Sequence edits in an antibody Fv designed against a PqqD family protein

The target is a PqqD family protein from Blautia, or possibly one domain of it.

Target sequence: MKIREGFVIREIGGEILGVATGGAAEDFHGMLVLNETAREIWNGLEAGKSEADILELIVERYDVEEETARKDMKHMIEKMKEAGILIP

Starting Fv, numbered sequentially along each chain: VH: EVHLLESGGNLVQPGGSLRLSCAASGFISSILGMSWVRQAPGKGLEWVSGVIIVDDRTDYADAVKGRFTITRDNSKNTLYLQMNSLRAEDTAIYYCAKQSYYLLSPFFDSWGQGTLVTVSS VL: DIQMTQSPSSLSASVGDRVTITCQASQDILTDLAWYQQKPGKAPELRIYDATRLQTGVPSRFSGSGSGTDFTFTISSLQPEDIATYYCQQSHRGTVTFGPGTKVDIK

Co-folded model of the target and the binder:
């Protein structure tokens, strides 16, 4: 699974946003706000990494329990799929 | 942190006009959206209008479309609600609220104290 | 239009009781639901966002659960300062609707 073409990360007013550009902006009307670990998940998905590889990176680089990181990543992926940001 | 202060509520006759203001202060760079939410006496909360700050998109509840206009003055960090053709059912406390988001889920995490609008003959 | 209902419309409970309020959406809203507390004469205050997440500074006796159409707000041990009206709010796909509210009183 991967992030749909036309979505990019931007920082606006101290917030980290996933924003739609080009053709994606015509049919996406939500606002995706990311914290630091969500930004890492975004970067991993954009690079085509598996959930397992991304989870390993998060646990290695951040002071977070594996179970918590796993649940948060699953939640973020589910939200992105339902919004049409993440495709098979 | 963000602080919001509404003003401009008053007594007005049906058919009249009124402009509400909401002054924002504090960490205003974190504001991604703002809304007006009203509450009639003894009733629940009703969303009225909102603006997404980053691209100035506005939206309105059906009950107020064509009568109310939301605008913003970036230089003063102030949100406005121009209310025209006022009706008795517009009588309410009007709150200004800051929109925040968790992923794609918006919510209102800062509220002003409200300003009372009374529409009566 | 997404319609929101809450149950009960009001309740009375004793200090220390577990209080449960439910909220139902007319269609699937995933987790796009927040809970607000409004004390008499005051503005609403956020308690729960994204259905289950506790806002910063909110006491741990408050919690939220649910997804889809059925949501629950719980106060594990009711305190005198929890006397308020509680509102759920959906925000799915940019639309905003509040529930009708649940008034909580102390016996």
């Amino acid at each position: 699974m991967k992030i749909r073409e036309g979505f990019v990360i931007r920082e606006i007013g101290g917030e980290i946003l996933g924003v739609a550009t080009g053709g994606a902006a015509e049919d996406f009307h939500g606002m995706l706000v990311l914290n630091e670990t969500a930004r890492e998940i975004w970067n991993g998905l954009e690079a085509g990494k598996s959930e397992a590889d991304i989870l390993e990176l998060i646990v290695e680089r951040y002071d977070v329990e594996e179970e918590t990181a796993r649940k948060d990543m699953k939640h973020m992926i589910e939200k992105m799929k339902e919004a049409g940001i993440l495709i098979p | 942190e963000v602080h919001l202060l509404e003003s401009g509520g008053n007594l007005v006759q049906p058919g009249g006009s009124l402009r509400l203001s909401c002054a924002a202060s504090g960490f205003i760079s974190s504001i991604l959206g703002m809304s007006w939410v009203r509450q009639a006496p003894g009733k629940g909360l009703e969303w009225v209008s909102g603006v997404i700050i980053v691209d100035d998109r506005t939206d309105y509840a059906d009950a107020v479309k064509g009568r109310f206009t939301i605008t913003r003055d970036n230089s003063k960090n102030t949100l406005y609600l121009q209310m025209n053709s006022l009706r008795a059912e517009d009588t309410a406390i009007y709150y200004c609220a800051k929109q925040s988001y968790y992923l794609l889920s918006p919510f209102f995490d800062s509220w002003g104290q409200g300003t009372l609008v009374t529409v009566s003959s | 239009d997404i319609q929101m209902t809450q149950s009960p419309s009001s309740l009375s409970a004793s200090v220390g009781d577990r209080v449960t309020i439910t909220c139902q959406a007319s269609q699937d809203i995933l987790t796009d639901l927040a809970w607000y507390q409004q004390k008499p004469g005051k503005a609403p205050e956020l308690r729960i966002y994204d259905a289950t997440r506790l806002q910063t500074g909110v006491p741990s006796r408050f919690s939220g659960s649910g997804s889809g159409t059925d949501f629950t707000f719980t106060i594990s041990s009711l305190q005198p300062e929890d006397i308020a009206t509680y509102y759920c709010q959906q925000s799915h796909r940019g639309t905003v609707t509040f529930g009708p509210g649940t008034k909580v009183d102390i016996k």

All structures and outcomes here come from a structure prediction model, and real binding may differ.

Step 1. With phenylalanine in place of heavy Leu104, in CDR-H3, predicted engagement of the target wanes. The leucine lies against target Phe28, Met31, Leu32, Lys79 and Ile85, and the ring keeps these neighbours while also reaching Met80 and Ala83. The added contacts do not explain the loss, though a rigid ring may fit this largely hydrophobic site less comfortably. The starting design remains the baseline.

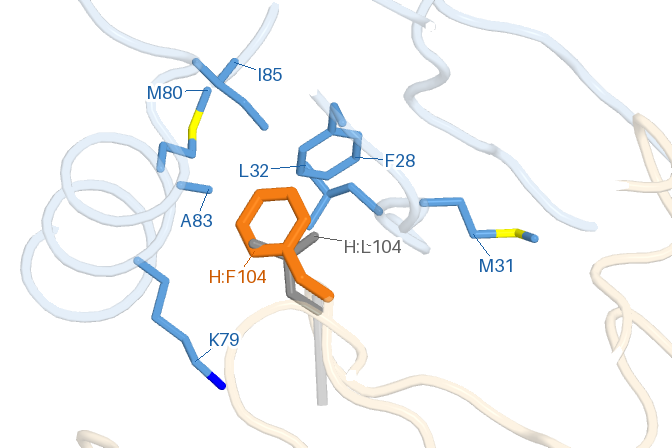
Phenylalanine (orange) in place of heavy Leu104 (gray), with target residues in blue, including Phe28, Met31, Leu32 and Lys79. These views use one predicted model apiece and draw its polar contacts as dashes; a bond that most other predictions lack is treated as absent in the text.

Step 2. For arginine in place of heavy Gln99 together with tryptophan in place of light Thr31, the predicted result is a gain over the baseline. Heavy position 99 makes no lasting target contact either way. In CDR-L1, the threonine touches target His75 and hydrogen-bonds to Lys79, whereas the broad indole covers His75, Glu78 and Lys79 along a helix. The backbones of heavy Tyr102 and Leu103 gain hydrogen bonds to target Lys79, and that of heavy Leu104 to target Met31, although light Asp32 loses its salt bridge to target Lys79. The edits cannot be credited separately, and both are carried forward.

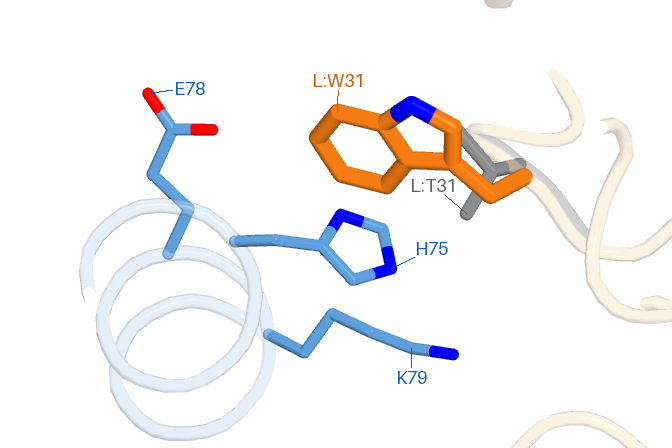
Tryptophan in place of light Thr31, beside target His75, Glu78 and Lys79.

Step 3. Serine in place of heavy Tyr102, combined with isoleucine in place of heavy Leu104, is predicted to bind far more weakly than the baseline. The serine keeps the backbone bond to target Lys79. The isoleucine touches target Phe28, Leu32 and Lys79, but gives up leucine's contact with Gly30 and Met31, including the backbone bond. Branching close to the main chain may disturb CDR-H3, though the missing tyrosine ring could also matter. Neither edit is kept.

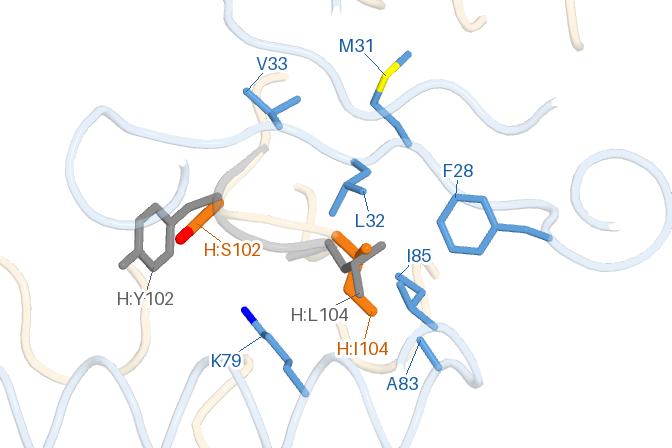
Isoleucine in place of heavy Leu104 and serine in place of heavy Tyr102, near target Phe28, Met31, Leu32 and Lys79.

Step 4. If methionine is introduced in place of heavy Tyr101 and histidine in place of light Arg93, the predicted verdict is severe impairment. The tyrosine rests on target Met31 and Val33, while the arginine, in CDR-L3, has no persistent contact at this stage. The variant cannot be placed reliably on the target, so its contacts are unknown. Loss of the flat aromatic surface is a plausible but unproven cause, and both edits are discarded.

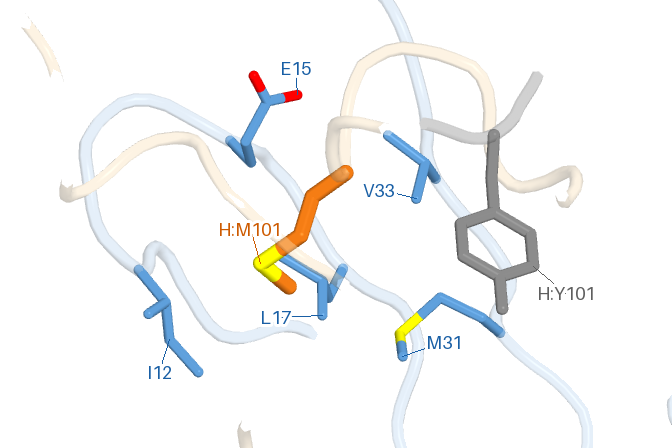
Methionine in place of heavy Tyr101, superposed on the earlier design's pose near target Met31 and Val33.

Step 5. With threonine in place of heavy Ile28, predicted binding is about the same as for the baseline. Neither side chain holds a contact with the target, which probably explains why this CDR-H1 position tolerates a smaller, polar residue. The isoleucine stays.

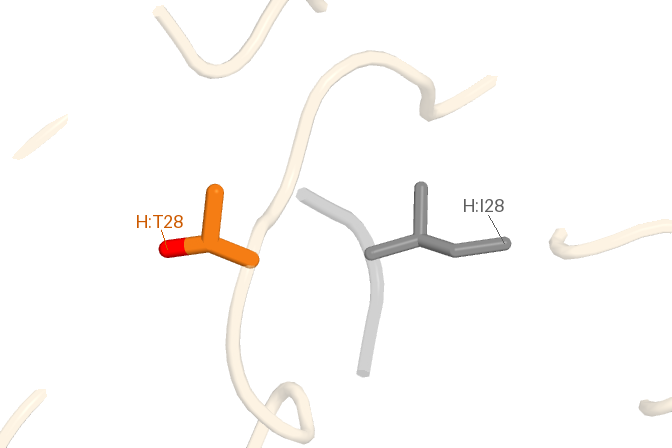
Threonine in place of heavy Ile28, with the earlier binder superposed on the new pose and no target residue near enough to show.

Step 6. With leucine in place of heavy Pro106 and lysine in place of heavy Phe107, predicted engagement intensifies. Neither CDR-H3 position contacts the target steadily, before or after. Elsewhere, heavy Arg57 gains a hydrogen bond to the backbone of target Gly30, heavy Ser105 bonds to target Lys79, and heavy Tyr102 trades its bond to that lysine for contact with target Asn35. Heavy Leu104 leaves target Gly30. The pair may act indirectly by reshaping the loop, and both edits enter the baseline.

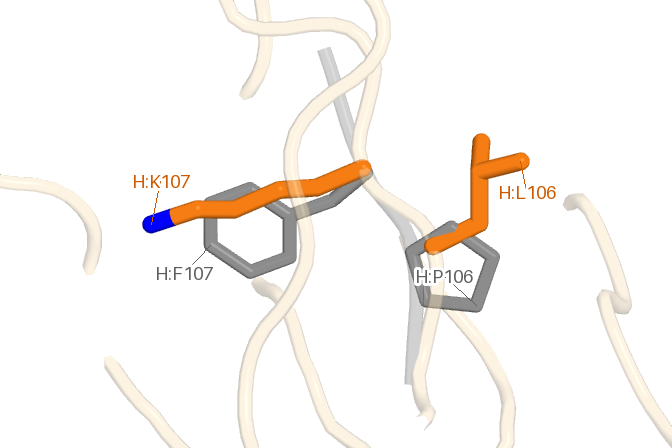
Leucine in place of heavy Pro106 and lysine in place of heavy Phe107, with no target residue near enough to show.

Step 7. For alanine in place of heavy Ser29 and asparagine in place of heavy Leu32, the computed result is a large loss. The serine only grazes target Gly13, but the leucine lies against target Glu15 and Met31, and neither replacement keeps a contact. Backbone bonds to target Gly30 and Met31 also disappear. A short polar amide is probably a poor substitute for leucine's nonpolar surface, although the edits are not separated. The baseline stands.

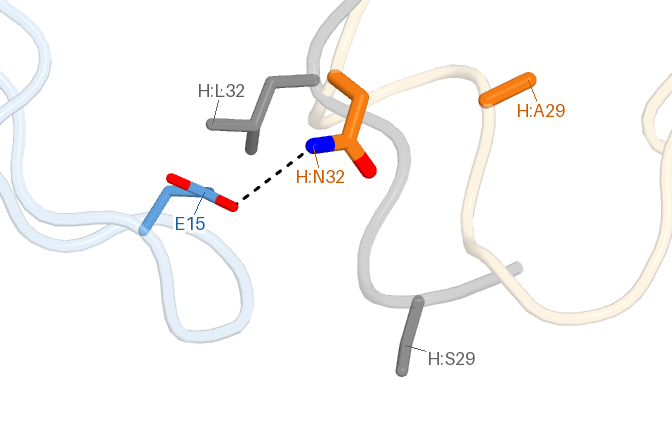
Asparagine in place of heavy Leu32 and alanine in place of heavy Ser29, near target Glu15, with the earlier binder superposed on the new pose.

Step 8. Threonine in place of heavy Leu103, together with tyrosine in place of light Trp31, gives far weaker predicted binding. The leucine contacts target Met76 and Lys79 while its backbone bonds to Val33 and Lys79, linking a strand of the target to the helix that the tryptophan covers. No dependable bound arrangement emerges for the variant. Shrinking both side chains may remove too much packing, and neither edit is retained.

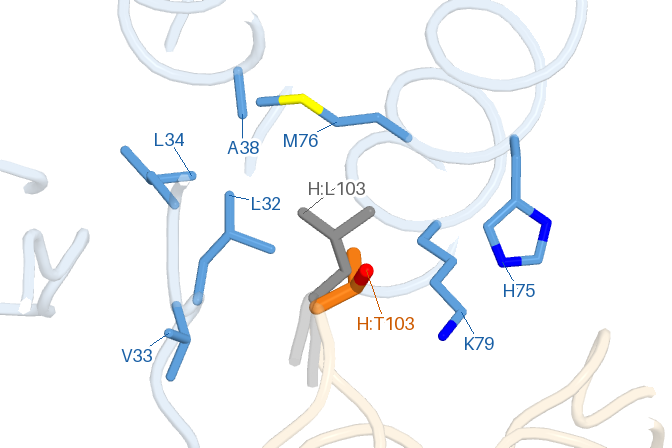
Threonine in place of heavy Leu103, with target Leu32, Val33, Met76 and Lys79 among the residues shown.

Step 9. If glutamate alone is introduced in place of heavy Leu103, severe impairment is predicted. Again the model finds no convincing complex. Although target Lys79 is close, the leucine's contact with it and with Met76 is nonpolar, and shielding a carboxylate from water there would be costly. This position appears to need a hydrophobic side chain, consistent with step 8. Leucine stays.

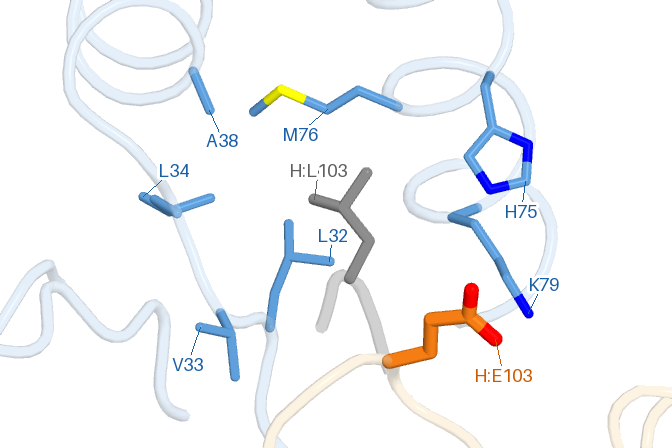
Glutamate in place of heavy Leu103, near target Leu32, Val33, Met76 and Lys79.

Step 10. With phenylalanine in place of heavy Tyr101 and histidine in place of light Trp31, predicted binding is far weaker than for the baseline. Phenylalanine retains target Met31 and Val33 but loses Gly30. Histidine touches and hydrogen-bonds to target His75 but no longer covers Glu78 and Lys79. Backbone bonds from CDR-H3 to target Met31 and Lys79 also go. Reduced coverage of the helix may contribute, as may the missing hydroxyl. Both edits are dropped.

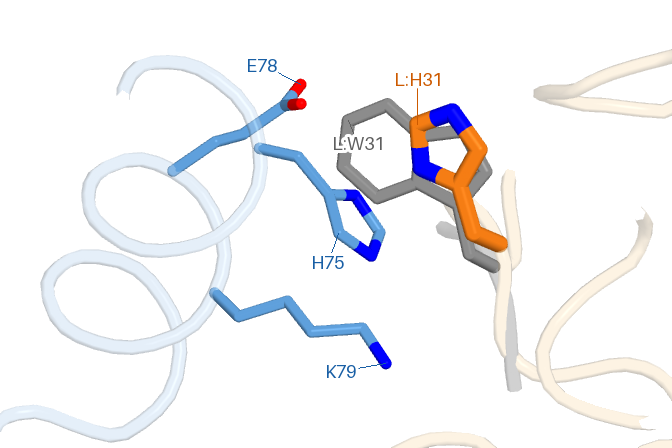
Histidine in place of light Trp31, beside target His75, Glu78 and Lys79.

Step 11. With leucine in place of heavy Phe108, predicted engagement of the target strengthens. Neither residue makes a sustained target contact, so the contacts offer no explanation. A smaller side chain at the base of CDR-H3 might let the loop settle more favorably. The edit joins the baseline.

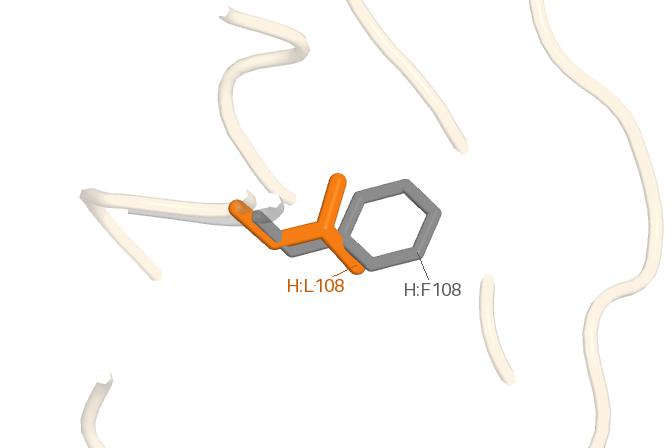
Leucine in place of heavy Phe108, with no target residue near enough to show.

Step 12. For threonine in place of heavy Ile52, in CDR-H2, the predicted result is a loss. Isoleucine lies against target Gly30 and Met31, whereas threonine merely brushes Met31. Heavy Arg57 also loses its hydrogen bonds to the backbone of target Phe28 and Gly30, despite some new packing by CDR-H3. The larger nonpolar side chain probably helps seat this target loop, and it is retained.

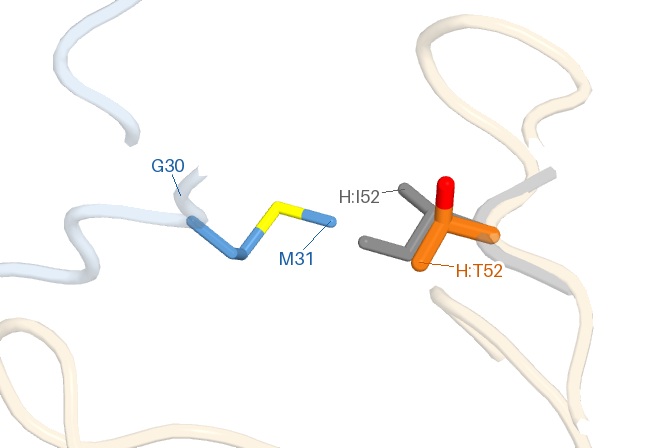
Threonine in place of heavy Ile52, beside target Gly30 and Met31.

Step 13. Glutamine in place of light Asp50, in CDR-L2, is far weaker than the baseline in predicted binding. The aspartate hydrogen-bonds to target His75 and forms a salt bridge with Lys79, while the longer, neutral glutamine holds neither. Heavy Leu103 and light Leu30 also lose contact with that lysine, suggesting that the carboxylate positions it for its other partners. Aspartate stays.

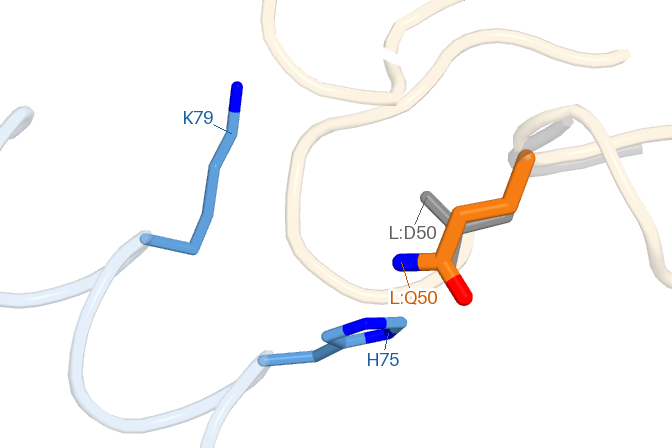
Glutamine in place of light Asp50, beside target His75 and Lys79.

Step 14. If tryptophan is introduced in place of heavy Leu104, the predicted verdict is impairment. The indole keeps target Met31 and Leu32 and the backbone bond, but leaves Phe28 for Lys79, Met80, Ala83 and Ile85. Heavy Tyr102 and Ser105 lose their hydrogen bonds to target Asn35 and Lys79, respectively. Together with steps 1 and 3, this suggests that leucine's shape matters more than added bulk. The edit is set aside.

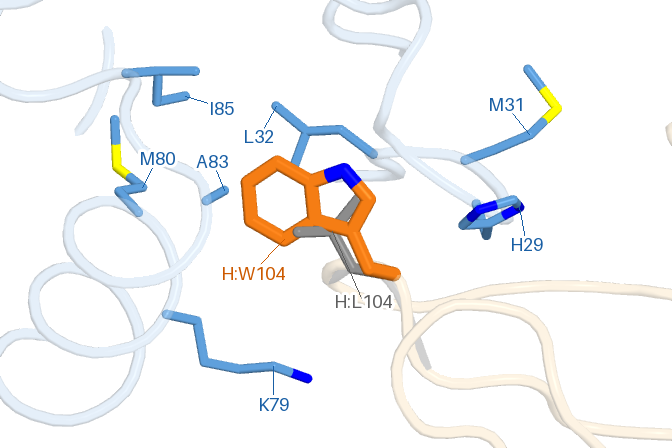
Tryptophan in place of heavy Leu104, near target Met31, Leu32, Lys79, Met80, Ala83 and Ile85.

Step 15. With arginine in place of light Trp31 and aspartate in place of light Arg93, predicted binding is far weaker. The new arginine touches only target His75 and brings positive charge near Lys79. Light Arg93 by now forms a salt bridge and a backbone hydrogen bond with target Glu82, whereas aspartate only skims target His29. Both edits plausibly set like charges near each other, but their shares are unresolved. Neither is adopted.

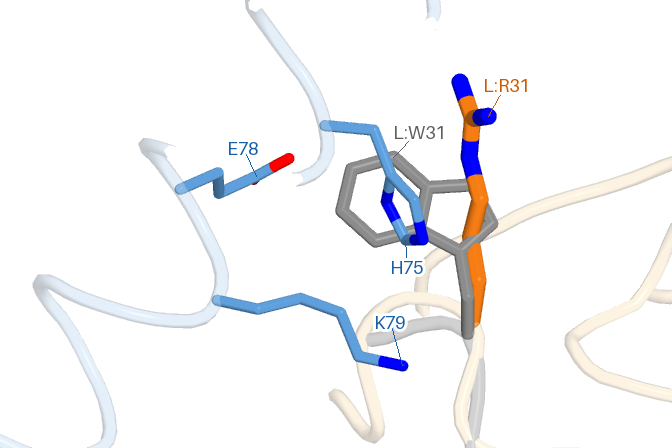
Arginine in place of light Trp31, beside target His75, Glu78 and Lys79.

Step 16. With arginine in place of heavy Leu32, predicted engagement falls sharply. Leucine spans target Ile12, Glu15, Leu17 and Met31. Arginine keeps Met31, forms a salt bridge with Glu15 and bonds to the backbone of Ile12, but gives up the packing against Ile12 and Leu17. In keeping with step 7, polar interactions seem unable to replace nonpolar contact here. The baseline is unchanged.

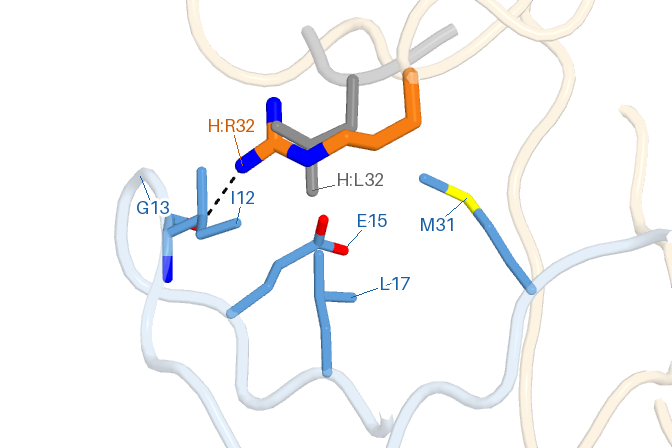
Arginine in place of heavy Leu32, near target Ile12, Glu15, Leu17 and Met31.

The best design overall is that of step 11, carrying heavy Arg99, Leu106, Lys107 and Leu108 and light Trp31. Its interface is modelled with confidence, and it is predicted to bind far better than the start.

Final sequence: VH: EVHLLESGGNLVQPGGSLRLSCAASGFISSILGMSWVRQAPGKGLEWVSGVIIVDDRTDYADAVKGRFTITRDNSKNTLYLQMNSLRAEDTAIYYCAKRSYYLLSLKLDSWGQGTLVTVSS VL: DIQMTQSPSSLSASVGDRVTITCQASQDILWDLAWYQQKPGKAPELRIYDATRLQTGVPSRFSGSGSGTDFTFTISSLQPEDIATYYCQQSHRGTVTFGPGTKVDIK

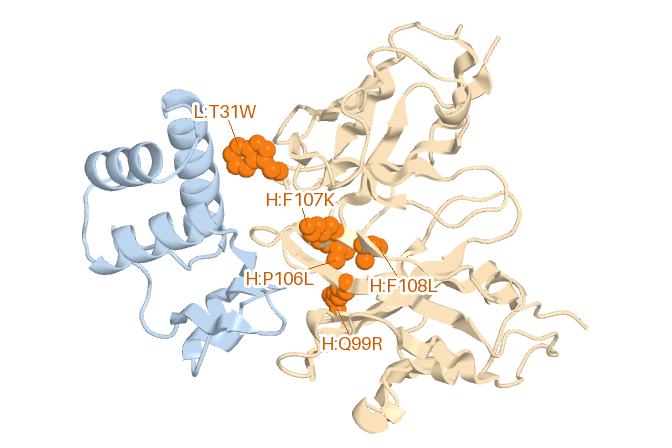
The final complex, with the target pale blue, the binder pale orange and side chains that differ from the start as orange spheres.

Against this target, the predictions favor nonpolar packing around target Met31 and its neighbouring strands, supplied by heavy Leu32, Ile52, Tyr101 and Leu104. Heavy Leu103 links this region to the helix, and the backbones of heavy Leu103 and Leu104 pair with target Val33 and Met31. Along the helix, they favor a broad aromatic at light position 31, aspartate at light position 50 for target His75 and Lys79, and probably a positive charge at light position 93 for target Glu82. Salt bridges from light Asp32 to target Lys79 and from light Arg53 to target Asp72 are also modelled, though neither position is edited. The predictions argue against polar or charged residues at heavy positions 32, 52 and 103, larger rings at heavy position 104, and removal of the charge at light position 50. Heavy positions 106 to 108 can improve predicted binding without steady target contact, perhaps by shaping CDR-H3.